# Editing a nanobody against histone H1.0

Our target is the H15 domain of histone H1.0-A from Xenopus laevis: DHPKYSDMILDAVQAEKSRSGSSRQSIQKYIKNNYTVGENADSQIKLSIKRLVTSGTLKQTKGVGASGSFRLAK

Our starting binder is this nanobody: DVQLVESGGGLVQPGGSLRLSCVASGFTLLYYPMGWVRQAPGKGLEWVSDIRAGDKTDYADSVKGRFAISRDNAKNTLYLQMNRLKPEDTAVYYCARHSMGPLLTVEERILIAGQGTQVTVSS

Co-folded model of the target and the binder:
Amino acid sequence: DHPKYSDMILDAVQAEKSRSGSSRQSIQKYIKNNYTVGENADSQIKLSIKRLVTSGTLKQTKGVGASGSFRLAK
Amino acid sequence: DVQLVESGGGLVQPGGSLRLSCVASGFTLLYYPMGWVRQAPGKGLEWVSDIRAGDKTDYADSVKGRFAISRDNAKNTLYLQMNRLKPEDTAVYYCARHSMGPLLTVEERILIAGQGTQVTVSS
């Protein structure tokens, strides 16, 4: 059991308040420090970021794929 | 779907105690950072306490030692035990699903909140 990954990722991105966006690593660190998640969290965060970018909820600001930086598309 | 409902407020004399409850629906409260904020008459929001992963807790200096935050997974409920209440604790108390971002204001940290429960401490 775990929170919805979209909830945690959006919280992490908003909480960082970075104009250049949040990296996958900073999103992962924030989530692990503050939420109760399982052993699969790193891979699930990566997949969920990709889905959020594809859906238009997040915008990739740097890099390619899940290794870049991300912010709210709005 | 996601909702927080606070209860347990009331009128109490200085030195008294109250326990606030907050029932969550639409998500499992235990896995999210949660907190309490309050708003005294004519004032802005004030952070009171939070609880996060590993049951790590923090408290505002004004309530430390008097208030205790806790949660019950079986009831999906967050609690605030308030002891040795003072008139300055008079406020509407809100349960919140919290951001833990250190650069955020009290208002920005509130991701979801309930409607509040009134606590009045008066002789």

Let's look at the site, numbering each chain sequentially, without an antibody scheme. The target's helices offer Asp11, Gln14, Ala15, Glu16, Tyr30, Lys32, Asn33 and Asn34. Its loops add Asp1, His2, Pro3, Lys17, Tyr35 and Thr36.

All the structures and binding changes you'll meet are computed predictions, not measurements. We compare each candidate with its parent, the best design so far.

## 1. Gly101Ile and Leu103Trp

We begin by enlarging two residues: Gly101, which grazes target Ala15 and Tyr30, and Leu103, which grazes target Glu16 and Lys17. Against the target, these edits make for a far worse predicted binder. No reliable pose emerges, so crowding is only a guess, and we can't blame either edit alone. We keep the starting design.

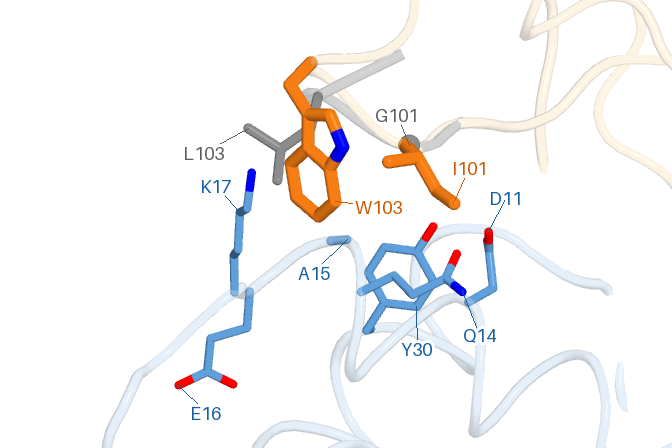
Leu103Trp and Gly101Ile, with the old binder overlaid on the new pose, old side chains in gray, new ones in orange, and target residues including Ala15, Lys17 and Tyr30 in blue. Only one of the repeated predictions is pictured each time, with dashes for its possible hydrogen bonds; the text follows the consensus of the predictions, so the two can differ.

## 2. Gly54Lys

Now lysine replaces Gly54, which has no lasting contact with the target. After this edit, the binder is expected to bind about as before. The lysine only brushes target Thr36, probably too lightly to matter, and the parent stays.

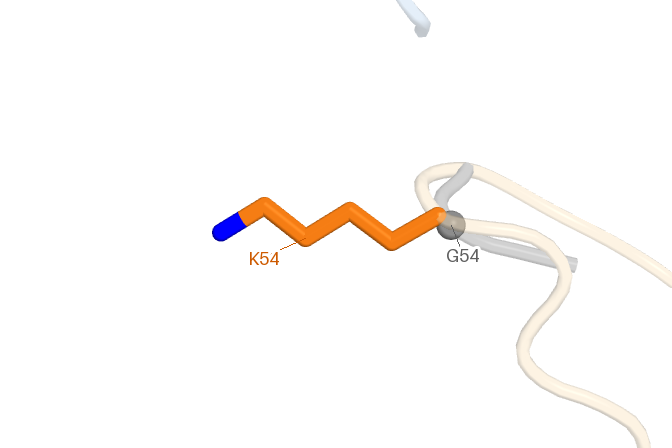
Gly54Lys, with no target residue near enough to draw.

## 3. Pro102Gly and Leu104Gln

Pro102 makes no steady contact, while Leu104 rests against target Ala15 and Lys17. The candidate bearing both edits outperforms the parent in the prediction and takes its place.

Gly102 still has no partner, and Gln104 keeps only the packing on Ala15. Between them, the backbone of binder Leu103 gains a hydrogen bond to target Lys17. Perhaps trading rigid proline for flexible glycine lets the loop settle, though either edit could be responsible.

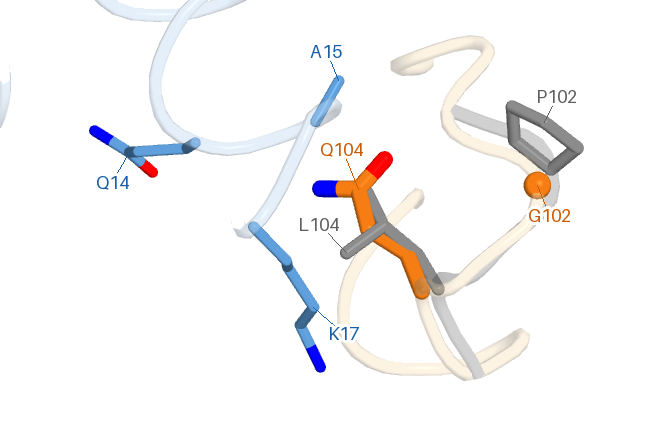
Leu104Gln and Pro102Gly beside target Gln14, Ala15 and Lys17.

## 4. Phe27Lys and Lys56Asn

Phe27 doesn't engage the target, and Lys56 just reaches target Asn33. In this model, the edits appear to leave the binder far worse at binding, so we drop them.

Neither new residue holds a contact. Despite some added packing elsewhere, binder Tyr31 loses its packing on target Pro3 and Thr36 and its backbone hydrogen bond with Thr36. Phe27 may support that loop from within, a job that suits a charged lysine poorly, but we haven't isolated it.

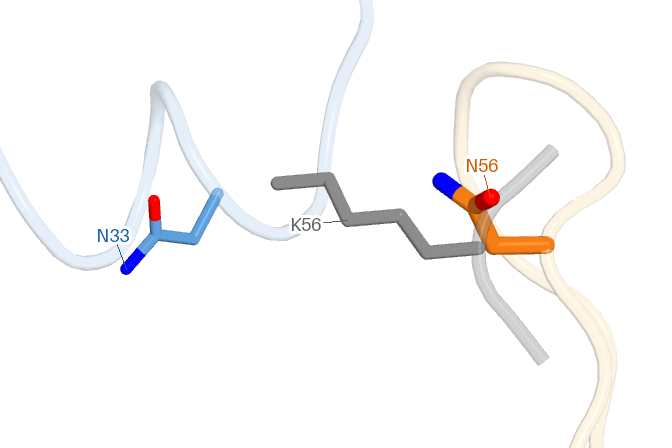
Lys56Asn with target Asn33.

## 5. Thr105Ser and Leu111Lys

In the current parent, neither Thr105 nor Leu111 touches the target consistently. Our computed verdict on this pair: probably a better binder. It becomes the parent.

Ser105 remains unengaged, but Lys111 hydrogen-bonds to target Gln14, and binder Lys56 picks up a bond to the backbone of target Asn33. A long side chain with a polar tip plausibly suits Gln14 better than leucine does, although the serine may contribute indirectly.

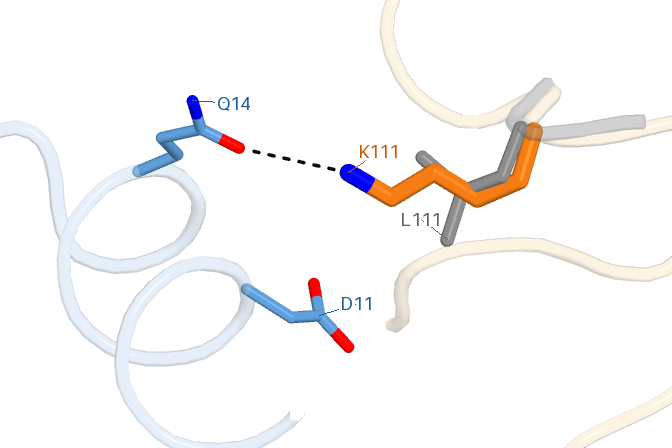
Leu111Lys near target Asp11 and Gln14.

## 6. Gln104Leu and Lys111Gln

Here we replace Gln104, which sits against target Ala15, and Lys111, the partner of target Gln14. These edits make for a worse binder in the prediction, and the parent stands.

Leu104 packs on target Ala15 and Lys17, but Gln111 gives up the Gln14 bond and merely skims target Asp11 and Tyr35. Binder Lys56 loses its bond too, and Leu103 its packing on target Lys17. The missing hydrogen bonds may outweigh what leucine adds.

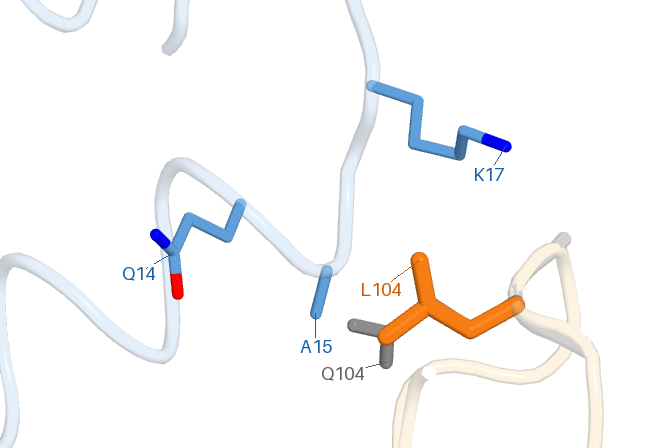
Gln104Leu with target Gln14, Ala15 and Lys17.

## 7. Met100Gly and Gln104Arg

Met100 lies against target Tyr30 and Asn34, with its backbone hydrogen-bonded to that tyrosine, while Gln104 contacts target Ala15. After these edits, the binder is predicted to bind far more loosely, so neither goes forward.

Arg104 looks busy: it forms a salt bridge with target Asp11, bonds to Tyr30 and packs on Ala15 and Lys17. The Gly100 backbone bonds to target Asp11 and Tyr30. Yet the methionine's packing is gone, and binder Tyr31, Tyr32 and Pro33 each lose a contact. Extra polar contacts apparently can't make up the difference.

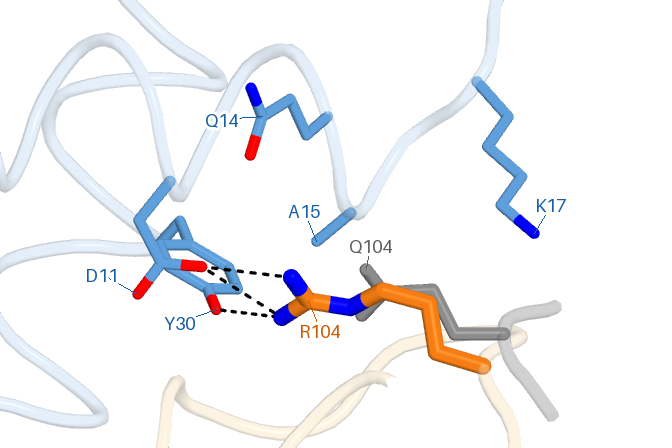
Gln104Arg among target Asp11, Gln14, Ala15, Lys17 and Tyr30.

## 8. Met100Arg

This time the only change is to the methionine lying on target Tyr30 and Asn34. The candidate bearing arginine falls far below the parent in the model, and we set it aside.

The backbone bond to target Tyr30 survives, but the packing disappears, and binder Tyr31, Tyr32 and Ala53 each shed a contact. Length alone seems insufficient: this patch probably prefers a nonpolar side chain.

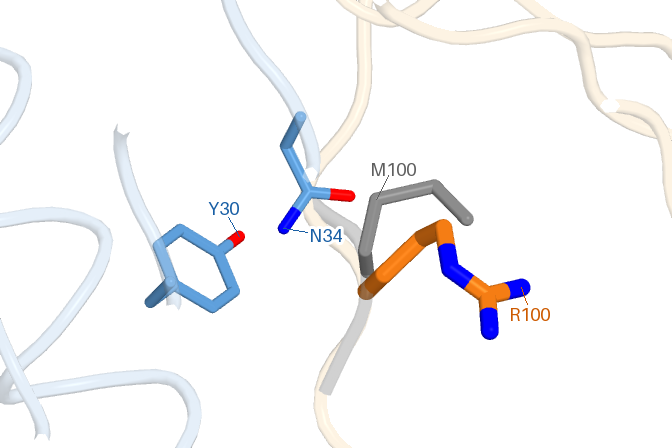
Met100Arg beside target Tyr30 and Asn34.

## 9. Gly101Phe and Glu108Asp

Gly101 lightly touches target Ala15 and Tyr30, and Glu108 forms a salt bridge with target Lys17. As modelled, these edits appear to leave the binder much worse at binding, and we keep the parent.

There's no trustworthy pose to inspect. The shorter aspartate might miss Lys17, or the ring might not fit. Both candidates with a bulky residue at 101 fare badly, which suggests tight space, though each carries a second edit.

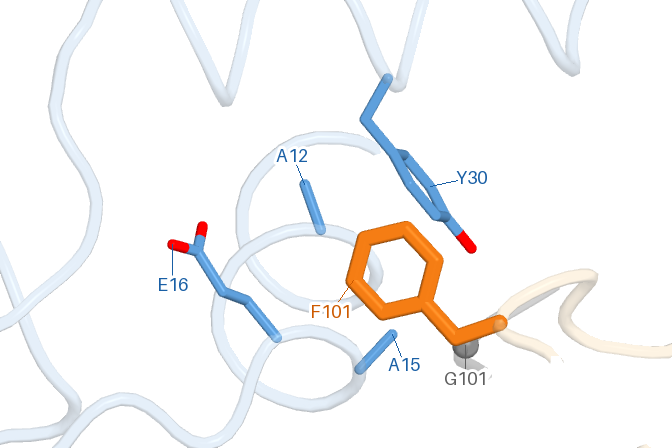
Gly101Phe with target Ala12, Ala15, Glu16 and Tyr30.

## 10. Thr28Asn and Tyr32Met

Thr28 grazes target Asp1, and Tyr32 leans on target Pro3 and Tyr35. The computed verdict here: probably a worse binder, so the parent remains.

Both replacements keep those contacts. Farther off, binder Lys111 trades target Gln14 for a salt bridge with Asp11, binder Leu30 loses its backbone bond to target Thr36, and Leu103 stops packing on target Lys17. The local contacts don't explain the result, though a small shift of the whole interface might.

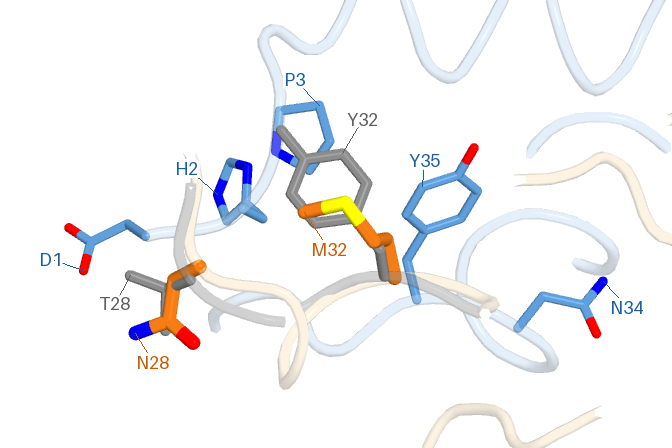
Tyr32Met and Thr28Asn near target Asp1, His2, Pro3, Asn34 and Tyr35.

## 11. Arg52Tyr and Met100Thr

Both old residues press on target Asn34, and Met100 also engages target Tyr30. The candidate bearing this pair is predicted to underperform the parent by a wide margin, and we leave it behind.

The model can't place it confidently. Short, branched threonine may fail to reproduce methionine's packing, but the new tyrosine could also be at fault.

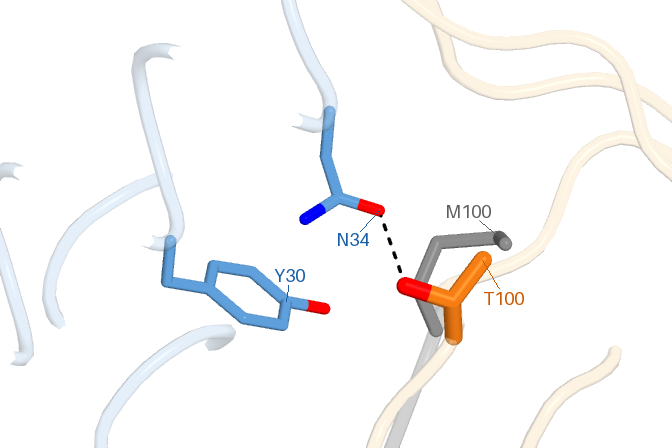
Met100Thr with target Tyr30 and Asn34.

## 12. Ala53Asn and Lys56Asn

Ala53 nestles against target Asn34 and Tyr35 and bonds to Asn34, backbone to backbone. Lys56 bonds to the backbone of target Asn33. Two asparagines here make for a far worse predicted binder, and the parent is unchanged.

Again we have no dependable pose. With the backbones so close at 53, a larger side chain may pry them apart. But Lys56Asn also features in candidate 4, so it remains a suspect.

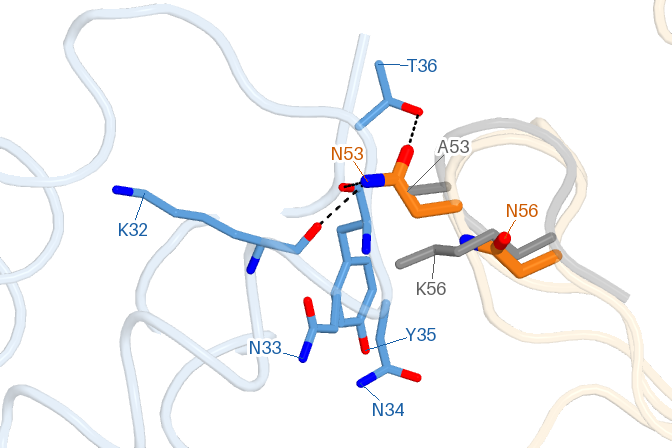
Ala53Asn and Lys56Asn along target residues Lys32 through Thr36.

## 13. Met100Ser

Now small, polar serine replaces the methionine that covers target Tyr30 and Asn34. After this single edit, the binder is expected to bind much more loosely, so methionine stays.

Ser100 keeps the backbone bond and adds a hydrogen bond to Asn34, but packs on neither residue. Binder Leu30 and Tyr31 also lose their backbone bonds to target Thr36, although new contacts appear elsewhere. Taken with glycine, arginine and threonine, this suggests that position 100 needs both reach and nonpolar surface.

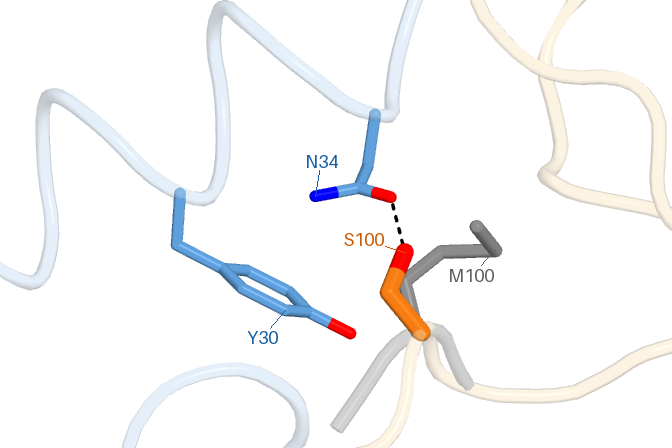
Met100Ser beside target Tyr30 and Asn34.

## 14. Tyr32Lys

We return to binder Tyr32, which rests on target Pro3 and Tyr35. In this model, lysine appears to leave the binder far worse at binding, and we keep tyrosine.

No convincing pose results. Proline and tyrosine rings probably favor a neighbor with a broad nonpolar surface. That would fit methionine retaining these contacts in candidate 10 while charged lysine fares so poorly.

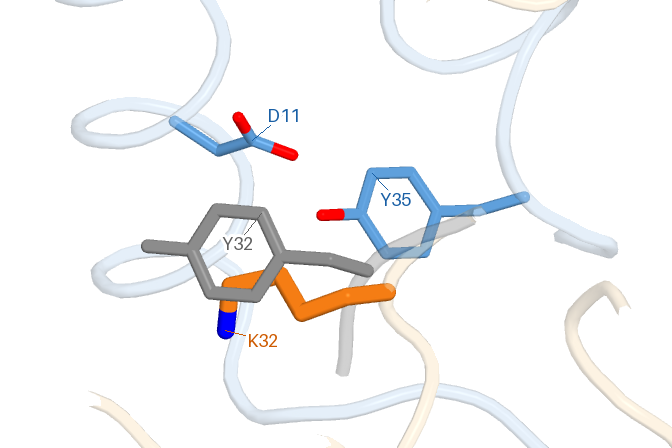
Tyr32Lys near target Asp11 and Tyr35, with the old binder overlaid on the new pose.

## 15. Leu30Tyr

Binder Leu30 holds target Thr36 only through a backbone hydrogen bond. The computed verdict on tyrosine: probably a slightly better binder, and our new parent.

Binder Tyr30 keeps that bond and also packs against Thr36. Meanwhile, binder Lys56 and Ser99 lose their bonds to target Asn33 and Asp11, respectively. The added packing may narrowly outweigh those losses.

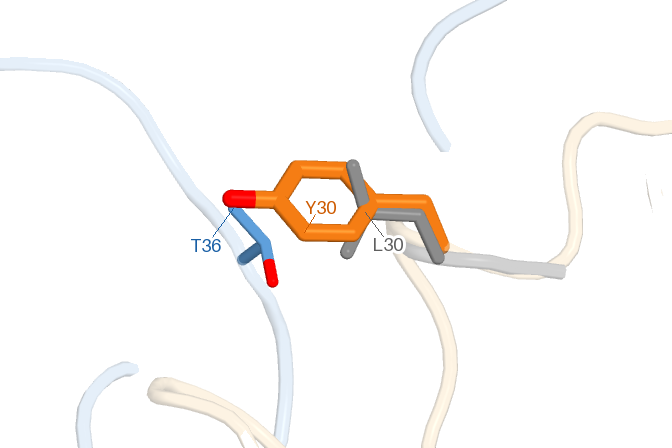
Leu30Tyr next to target Thr36.

## 16. Gln104Leu and Lys111Arg

Gln104 still rests on target Ala15, and Lys111 still bonds to target Gln14. After these edits, predicted binding is slightly looser, so we stay with the parent.

Arg111 keeps the Gln14 bond and adds a salt bridge with target Asp11. Leu104 packs on target Ala15 and Lys17, but binder Leu103 loses both its bond and its packing to Lys17, and binder Pro33 leaves target Asn34. As in candidate 6, leucine at 104 may compete with its neighbor for Lys17, though neither candidate isolates it.

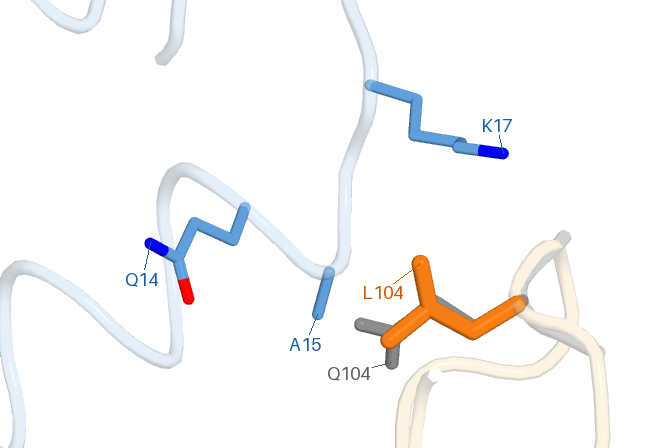
Gln104Leu near target Gln14, Ala15 and Lys17.

## 17. Thr28Arg and Leu103Asp

Thr28 just brushes target Asp1, while Leu103 meets target Lys17 through packing and a backbone bond. Together, these edits are predicted to leave binding about as before, and we don't adopt them.

Arg28 packs on Asp1. Asp103 keeps only the backbone bond, and binder Gln104 takes up packing on Lys17. The changes may cancel, or the backbone may simply matter more than the side chain at 103.

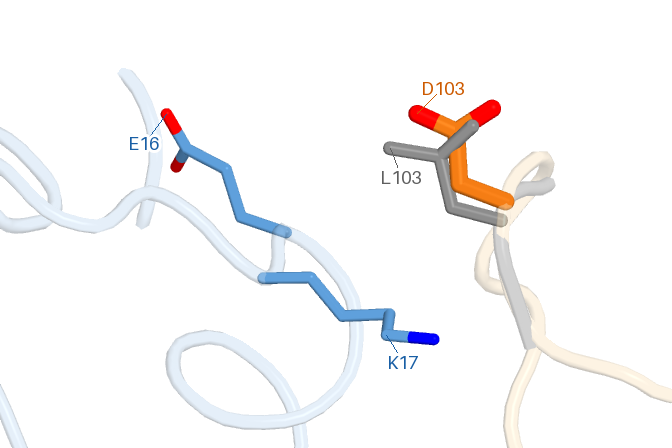
Leu103Asp beside target Glu16 and Lys17.

## What this target wants

Our best design is candidate 15, predicted to be far better than the start. It carries Leu30Tyr, Pro102Gly, Leu104Gln, Thr105Ser and Leu111Lys.

Here is its sequence: DVQLVESGGGLVQPGGSLRLSCVASGFTLYYYPMGWVRQAPGKGLEWVSDIRAGDKTDYADSVKGRFAISRDNAKNTLYLQMNRLKPEDTAVYYCARHSMGGLQSVEERIKIAGQGTQVTVSS

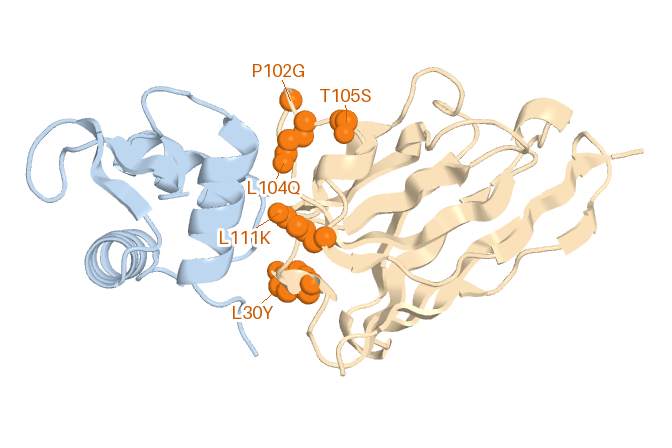
The whole final complex, with the target pale blue, the binder pale orange, and side chains that differ from the start as orange spheres.

So what should you take home? The predictions most clearly favor long, nonpolar methionine at binder position 100, against target Tyr30 and Asn34, and tyrosine at 32, against target Pro3 and Tyr35. Around them, binder Tyr31, Pro33, Arg52 and little Ala53 cover the target's stretch from Asn34 to Thr36, and tyrosine at binder position 30 adds a slight gain.

Across the site, the favored designs hold target Lys17 with binder Glu108 and the backbone of 103. They pair glycine at 102 with glutamine at 104, and offer target Gln14 a long hydrogen-bond donor at 111, though that evidence comes from paired edits.

The predictions argue against small or charged replacements at 100 and lysine at 32. Less certainly, they discourage bulk at 101 or 53 and replacing Phe27 or Lys56. Above all, they favor preserving the central packing and backbone bonds over trading them for extra polar contacts.